# Substitutions in an antibody Fv against an Acinetobacter DUF1311 protein

The target, a DUF1311 domain-containing protein from Acinetobacter: MKKIVLLGICLASSLTFAAGQDTDACNELADLAAAVMQQRQDGVPLETQERIALEFEDESKALYEEIVQASYEQPIYRTDLVKQQSVEKIRKQYFELCMAAEKVH

The starting Fv, with its heavy chain (HC) and light chain (LC) each numbered sequentially: VH: QVQLVQSGAEVKKPGSSVKVSCKASGGTFSLYVFSWVRQAPGQGLEWMGRIIPVFDVTNYAQKFQGRVTITADKSTSTAYMELSSLRSEDTAVYYCARERVLSDNDDYAFEYWGQGTLVTVSS VL: DIQMTQSPSSVSASVGDRVTITCRASQGIDNDLAWYQQTPGKAPKLLIYAASNLESGVPSRFSGSGSGTDFTLTISSLQPEDFATYYCQQYYDYPVTFGPGTKVDIK

The two are predicted to dock like this:
Amino acid sequence: MKKIVLLGICLASSLTFAAGQDTDACNELADLAAAVMQQRQDGVPLETQERIALEFEDESKALYEEIVQASYEQPIYRTDLVKQQSVEKIRKQYFELCMAAEKVH
Amino acid sequence: QVQLVQSGAEVKKPGSSVKVSCKASGGTFSLYVFSWVRQAPGQGLEWMGRIIPVFDVTNYAQKFQGRVTITADKSTSTAYMELSSLRSEDTAVYYCARERVLSDNDDYAFEYWGQGTLVTVSS
Amino acid sequence: DIQMTQSPSSVSASVGDRVTITCRASQGIDNDLAWYQQTPGKAPKLLIYAASNLESGVPSRFSGSGSGTDFTLTISSLQPEDFATYYCQQYYDYPVTFGPGTKVDIK
């Protein structure tokens, strides 16, 4: 419960990531993606993520749902090492995409 | 296996529009960057624009600004490029390409390419 | 926009020859450079990314070097399947741009 509420608060603070060239915003988005993948690897059911998504509006909700879809398409891996690698991979994916989206004016 | 499968060749009249599709498989579609690159007969490669589907962000080369529209349908894993006000010099093979931005190597080279779509613009 | 040039525009070579192709960017692009091979009638194929990294499945006779503005693709021992056009491409900044190509023909 506290994790879910804190995750929602963090996403609200990262709503500005697409509005400017802000490495901090891209790190916040990447950390959110890492947190959702970590929850996937910890066995958090999809229904919990669907409930959390209702806390967001408009573009933020759509983005959260995309992160959930990307994370939950992956299997729950057997070893802590591979679980960690999957978390770092999705974090990096979202960070790089966010930075690429900010690159062009 | 990553595959980018494009729609078939088209013959168009000047002043019309063309919309080329690129269906992607392999990986999570919305987490990649898709570019469109064209090649006129006997000529080099020319980047037209790209889309980042997860953010619905597009960027176009200035040459095509106002004539090109790049879109993505996440439900069908398909990217589209539409070029309007066609001229004879738009006769080219049009490629979709996927960037490496989601690889472990952190670069944006075009790792995967579609087979190409010939668009012929003739009166 | 970052302009890319290549030299030579074409080269005639025999199987077994060492071929060197150069690429120059109009400004510094760090190592954000790729090399592509294109055979007639086919899509380009990625050979080298990040100036010097060999793409998976590409033969080791291909190598890339350089950083900043000057880059080189080397084919250490030309094979029959290597007769193609080679393009460099920068991805340092949008719009991404390609060099004009270097055609490698059989002598």
């Amino acid at each position: 419960m506290k994790k879910i509420v804190l995750l929602g608060i963090c996403l609200a603070s990262s709503l500005t990531f697409a509005a400017g060239q802000d490495t901090d915003a891209c790190n916040e988005l990447a950390d959110l993606a890492a947190a959702v993948m970590q929850q996937r690897q910890d066995g958090v059911p999809l229904e919990t993520q669907e409930r959390i998504a209702l806390e967001f509006e408009d573009e933020s909700k759509a983005l959260y749902e995309e992160i959930v879809q990307a994370s939950y398409e992956q299997p729950i891996y057997r070893t802590d090492l591979v679980k960690q690698q999957s978390v770092e991979k999705i974090r990096k994916q979202y960070f790089e995409l966010c930075m690429a989206a900010e690159k062009v004016h | 296996q990553v595959q980018l499968v494009q729609s078939g060749a088209e013959v168009k009249k000047p002043g019309s529009s063309v919309k080329v599709s690129c269906k992607a498989s392999g990986g999570t579609f919305s987490l990649y960057v898709f570019s469109w690159v064209r090649q006129a007969p006997g000529q080099g490669l020319e980047w037209m624009g790209r889309i980042i589907p997860v953010f619905d962000v597009t960027n176009y080369a200035q040459k095509f600004q106002g004539r090109v529209t790049i879109t993505a349908d996440k439900s069908t894993s398909t990217a589209y490029m539409e070029l309007s006000s066609l001229r004879s010099e738009d006769t080219a093979v049009y490629y979709c390409a996927r960037e490496r931005v989601l690889s472990d190597n952190d670069d944006y080279a075009f790792e995967y390419w579609g087979q190409g779509t010939l668009v012929t613009v003739s009166s | 926009d970052i302009q890319m040039t290549q030299s030579p525009s074409s080269v005639s070579a025999s199987v077994g020859d060492r071929v060197t192709i150069t690429c120059r960017a109009s400004q510094g692009i760090d190592n954000d450079l790729a090399w592509y091979q294109q055979t007639p009638g086919k899509a380009p194929k990625l050979l080298i990314y990040a100036a010097s990294n060999l793409e998976s499945g590409v033969p080791s006779r291909f190598s890339g070097s350089g950083s900043g503005t000057d880059f080189t693709l080397t084919i250490s021992s030309l094979q029959p399947e290597d007769f193609a056009t080679y393009y460099c491409q920068q991805y340092y900044d949008y719009p991404v741009t390609f060099g004009p190509g270097t055609k490698v023909d059989i002598k």

All structures and binding outcomes here are computed, not measured.

Step 1. Q: HC Leu31 rests against target Tyr94 and Leu97, HC Val54 meets target Glu66 and Tyr94, and HC Glu99 has no consistent target contact. Does HC Leu31Tyr/Val54Ile/Glu99Arg leave predicted binding better or worse than at the start? A: Far worse, so the starting design stays. The variant cannot be placed reliably on the target. Crowding or the charge reversal could be responsible, but their effects cannot be separated.

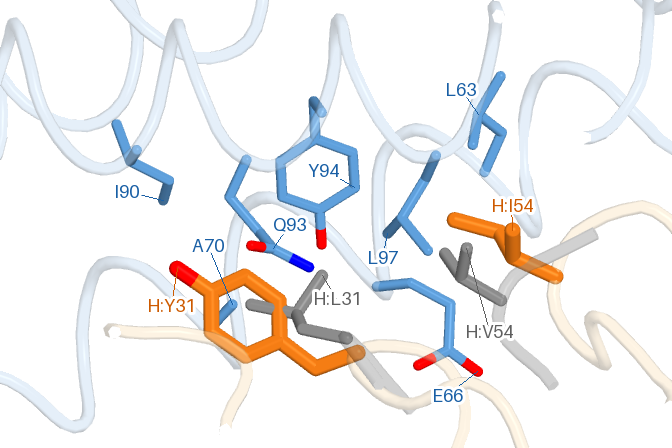
HC Leu31Tyr/Val54Ile near target Glu66, Tyr94 and Leu97, with old side chains gray, new ones orange and target residues blue. Throughout, dashed lines are the polar contacts of just the one model drawn; the discussion ignores those that don't recur across predictions.

Step 2. Q: HC Leu102, in CDR-H3, lies against target Gln93 and Leu97. What does HC Leu102Gly do to binding? A: It strengthens predicted binding and gives a new running best. The glycine only grazes target Gln93, while HC Tyr108 gains contact with target Ala100. Removing the side chain may let the loop settle more comfortably.

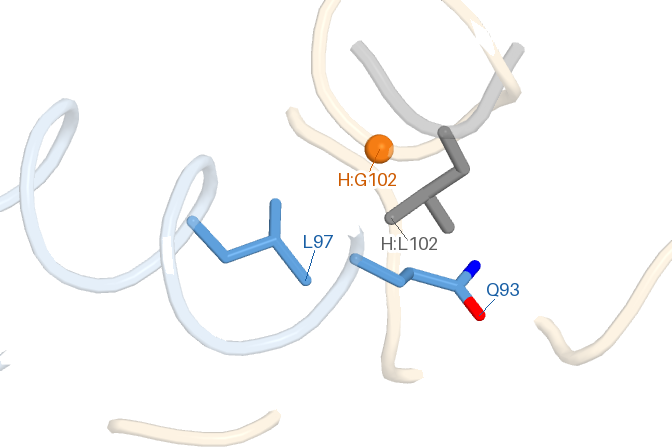
HC Leu102Gly beside target Gln93 and Leu97.

Step 3. Q: HC Val54, in CDR-H2, now leans on target Glu66. Is HC Val54Ile alone an improvement or a regression over the running best? A: A predicted regression, so valine stays. Isoleucine reaches target Leu63 and Tyr94 as well, but neighboring HC Phe55 loses target Leu63. The extra methyl group may gain its contacts at the ring's expense.

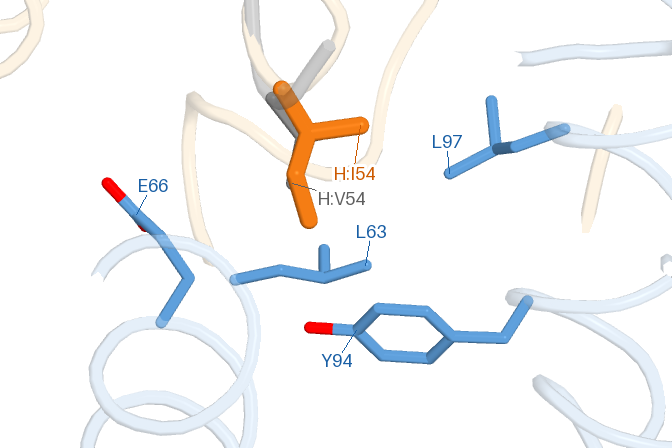
HC Val54Ile among target Leu63, Glu66, Tyr94 and Leu97.

Step 4. Q: HC Thr28, in CDR-H1, hydrogen-bonds to target Glu73. Is HC Thr28Pro harmful or helpful? A: Harmful, the prediction says, and it is dropped. Proline only brushes target Glu73, and HC Leu31 loses target Gln93, although HC Val54 and HC Lys74 gain packing against target Tyr94 and Glu66, respectively. Proline's inability to donate a hydrogen bond is a likely cost.

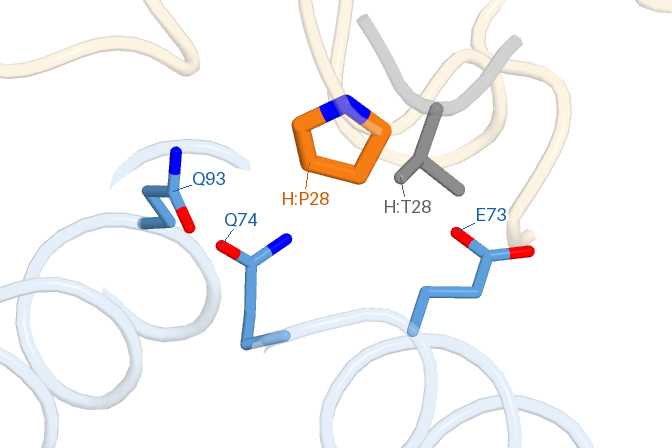
HC Thr28Pro with target Glu73, Gln74 and Gln93.

Step 5. Q: HC Arg50, in CDR-H2, hydrogen-bonds to the backbone of target Ala100. Does HC Arg50Lys leave the Fv binding better or worse than the running best? A: Far worse by prediction, with no dependable bound structure, so arginine stays. Lysine keeps the positive charge, which suggests that arginine's reach or its flat, hydrogen-bonding guanidinium group matters.

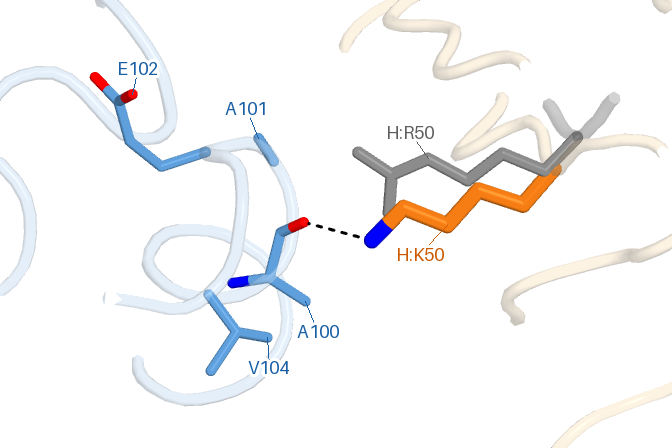
HC Arg50Lys near target Ala100, Ala101, Glu102 and Val104.

Step 6. Q: HC Leu31 sits against target Gln93, Tyr94 and Leu97, HC Gly102 grazes target Gln93, and LC Asp93 skims target Lys103. What does HC Leu31Val/Gly102Phe with LC Asp93Asn do to binding? A: It greatly weakens predicted binding, and the set is discarded. The complex is too uncertain to read. Valine may fall short of the target, or phenylalanine may crowd CDR-H3, but no substitution can be singled out.

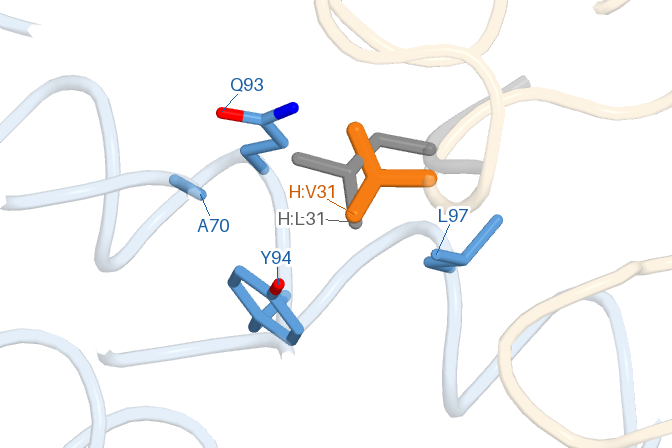
HC Leu31Val facing target Ala70, Gln93, Tyr94 and Leu97.

Step 7. Q: HC Val101, in CDR-H3, lightly touches target Glu96 and Leu97. Is HC Val101Ala an improvement or a regression? A: A regression in computed binding, so valine remains. Alanine retains only a faint contact with target Leu97. HC Thr28 gains target Ala70, but HC Tyr108 loses target Ala100 and LC Tyr94 loses target Lys103. Valine's branched side chain may help position the surrounding loops.

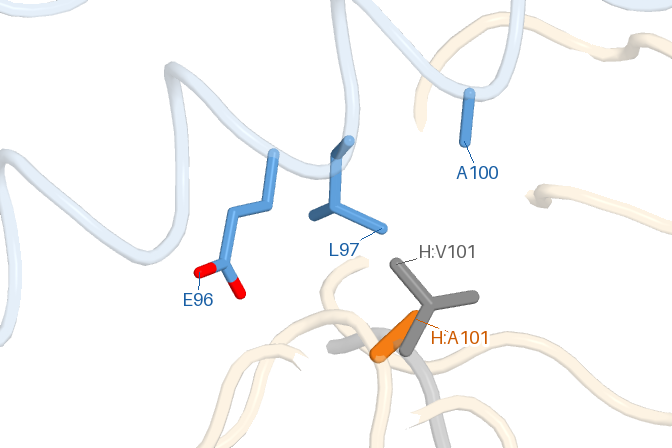
HC Val101Ala beside target Glu96, Leu97 and Ala100.

Step 8. Q: HC Ser30 hydrogen-bonds to target Glu66, HC Gly102 just reaches target Gln93, and HC Asp106 sits near the similarly negative target Glu96. Is HC Ser30Ala/Gly102Trp/Asp106Asn harmful or helpful? A: Very harmful, as modelled, and nothing is kept. No trustworthy binding arrangement emerges. The lost hydroxyl and the bulky tryptophan are both plausible causes.

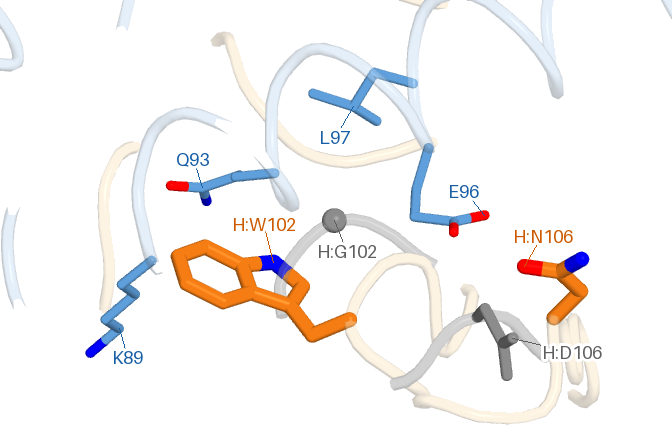
HC Gly102Trp/Asp106Asn laid onto the earlier design's pose, with target Lys89, Gln93, Glu96 and Leu97.

Step 9. Q: HC Leu31 contacts target Gln93, Tyr94 and Leu97, HC Tyr32 brushes target Gln93, and HC Arg50 bonds to the backbone of target Ala100. Does HC Leu31Tyr/Tyr32Arg/Arg50Lys leave predicted binding better or worse? A: Far worse, and the running best stands. The variant has no reliable placement. HC Arg50Lys was very damaging alone and may suffice here, so this says little about the other two.

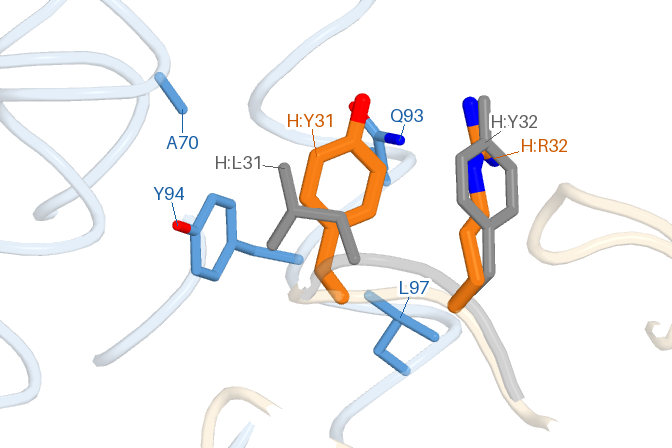
HC Leu31Tyr/Tyr32Arg laid onto the earlier design's pose, with target Ala70, Gln93, Tyr94 and Leu97.

Step 10. Q: HC Asn59, in CDR-H2, makes slight contact with target Val104. What does HC Asn59Val do to binding? A: It sharply weakens predicted binding and is rejected. Pairing two valines sounds reasonable, but the modelled complex is too uncertain for contacts to explain the result. Asparagine's polar amide may support the antibody's own loop structure.

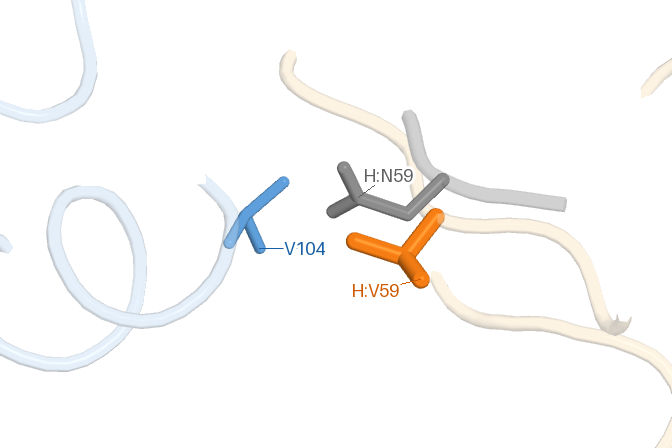
HC Asn59Val beside target Val104.

Step 11. Q: HC Tyr32 skims target Gln93, HC Asp106 lies near target Glu96, and HC Tyr108 rests on target Ala100 and Lys103. Is HC Tyr32His/Asp106Asn/Tyr108Arg an improvement or a regression? A: A predicted improvement, and all three join HC Leu102Gly in the running best. HC Asn106 hydrogen-bonds to target Lys92, and HC His32 lightly touches target Gln93 and Leu97. The HC Gly102 backbone bonds to target Glu96, HC Leu31 gains target Ala70, and HC Ile52 gains target Leu97. Less favorably, HC Arg108 sits near the positive target Lys103, which LC Tyr94 no longer contacts. A less negative CDR-H3 probably suits target Glu96, though the credit belongs to the set.

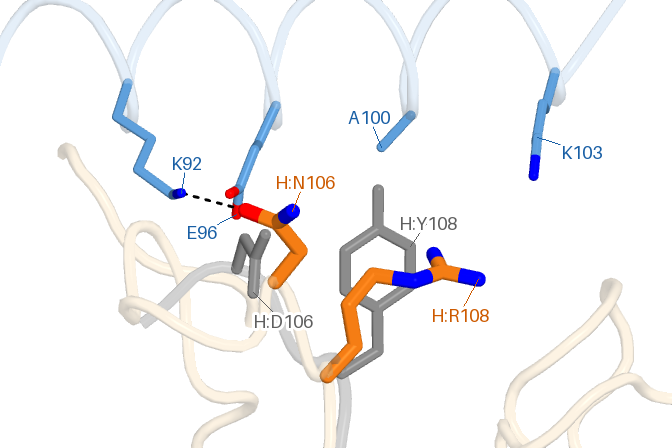
HC Asp106Asn/Tyr108Arg with target Lys92, Glu96, Ala100 and Lys103, the old binder laid onto the new pose.

Step 12. Q: LC Tyr92, in CDR-L3, grazes target Lys103. Is LC Tyr92Asp harmful or helpful? A: Neither, apparently; predicted binding is about equal, and tyrosine stays. Aspartate also just reaches target Lys103, while HC Leu31 loses target Gln93. The opposite charges form no salt bridge, perhaps because the contact is too peripheral.

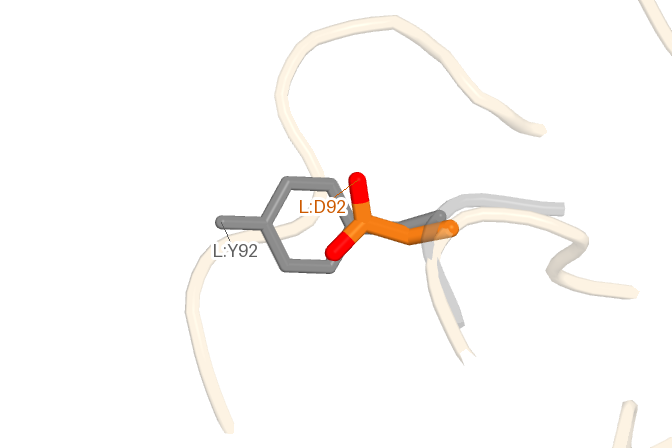
LC Tyr92Asp, with no target residue close enough to be drawn.

Step 13. Q: LC Tyr94, also in CDR-L3, now has no stable contact with the target. Does LC Tyr94Leu leave predicted binding better or worse than the running best? A: Better, and it is carried forward. Leucine nestles against target Val104, and HC Val54 gains target Leu97. HC Arg108 is no longer close to target Lys103 and hydrogen-bonds to the backbone of target Glu96. The smaller aliphatic side chain probably fits the valine better and lets its neighbors adjust.

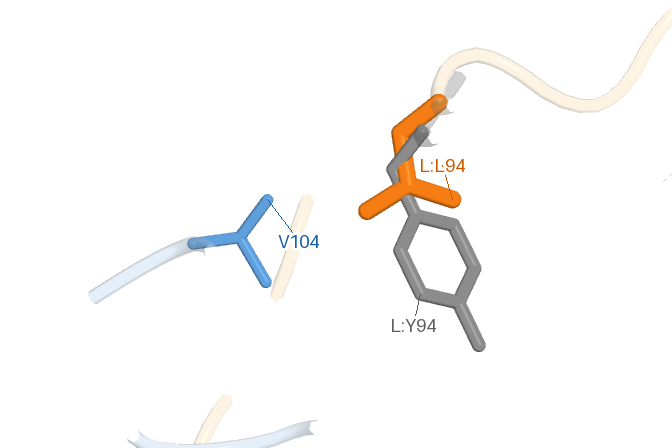
LC Tyr94Leu beside target Val104.

Step 14. Q: LC Glu55, in CDR-L2, makes no lasting target contact. What does LC Glu55Gln do to binding? A: It greatly weakens predicted binding, so glutamate stays. Glutamine has no steady contact either, yet HC Leu31 loses target Ile90, HC Val54 loses target Leu97, and HC Gly102 loses its bond to target Glu96. HC Arg108 is again near target Lys103. Direct contacts cannot explain this; the negative charge may help hold CDR-H3 in place.

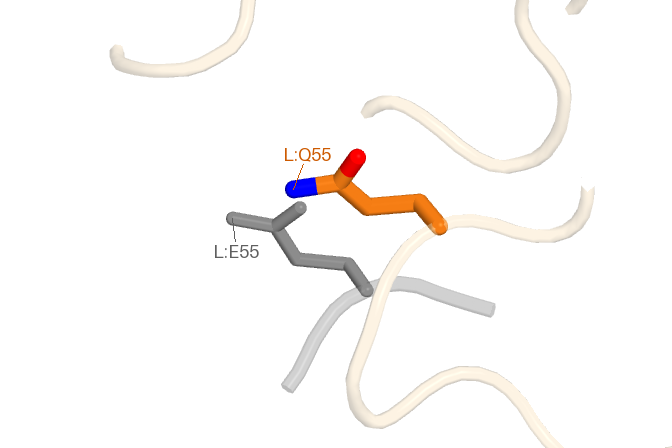
LC Glu55Gln, with no target residue near enough to be shown.

Step 15. Q: HC Leu31 is surrounded by target Ala70, Ile90, Gln93, Tyr94 and Leu97. HC Asn59 meets target Val104, and HC Val101 lies on target Gln93 and Leu97. Is HC Leu31Glu/Asn59Leu/Val101Ser an improvement or a regression? A: A large predicted regression, and the set is dropped. No credible complex emerges. Burying a charge in a mostly nonpolar patch is probably costly, but losing the asparagine or valine could also contribute, as steps 10 and 7 suggest.

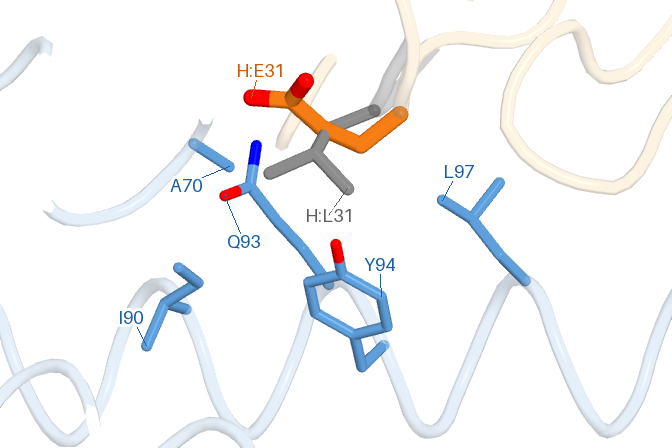
HC Leu31Glu laid onto the earlier design's pose, among target Ala70, Ile90, Gln93, Tyr94 and Leu97.

The overall best design carries HC Tyr32His/Leu102Gly/Asp106Asn/Tyr108Arg and LC Tyr94Leu. It is predicted to bind far better than the start, with moderate confidence in its modelled interface.

Its sequence: VH: QVQLVQSGAEVKKPGSSVKVSCKASGGTFSLHVFSWVRQAPGQGLEWMGRIIPVFDVTNYAQKFQGRVTITADKSTSTAYMELSSLRSEDTAVYYCARERVGSDNNDRAFEYWGQGTLVTVSS VL: DIQMTQSPSSVSASVGDRVTITCRASQGIDNDLAWYQQTPGKAPKLLIYAASNLESGVPSRFSGSGSGTDFTLTISSLQPEDFATYYCQQYYDLPVTFGPGTKVDIK

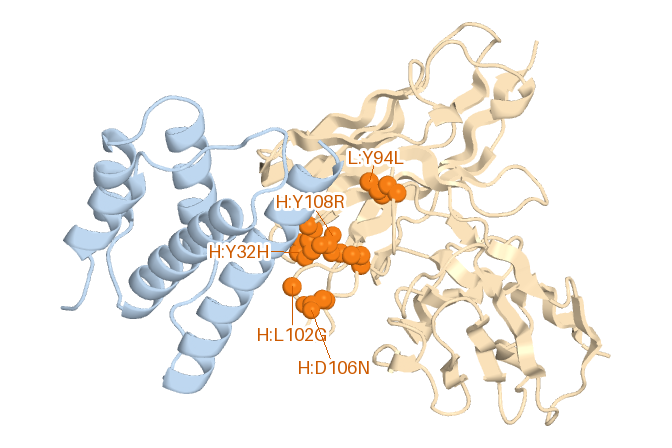
The final complex, with the target pale blue, the binder pale orange and side chains that differ from the start as orange spheres.

Against this target, the predictions favor closely fitted nonpolar side chains on the helical surface around target Tyr94, Leu97 and Ala101. HC Leu31, Ile52, Val54, Phe55, Val57 and Val101 cover that surface, while LC Leu94 and the polar HC Asn59 meet target Val104. Size matters: valine is preferred to isoleucine at HC 54 and to alanine at HC 101, and glycine to leucine at HC 102.

Around this core, they favor polar partners for the target's charged residues. HC Ser30 and framework HC Lys74 engage target Glu66. HC Asn106 and the HC Ser103 backbone bond to target Lys92, while the HC Gly102 backbone and HC Arg108 engage target Glu96, the arginine through that residue's backbone.

The predictions argue against proline at HC 28, lysine at HC 50, valine at HC 59 and glutamine at LC 55. Replacing HC Leu31 or placing an aromatic ring at HC 102 also looks unfavorable, though these appear only in combinations. Neither HC Arg50 nor LC Glu55 is among the final design's main contacts, yet a conservative substitution at either carries a large predicted cost when tried, so both are best retained.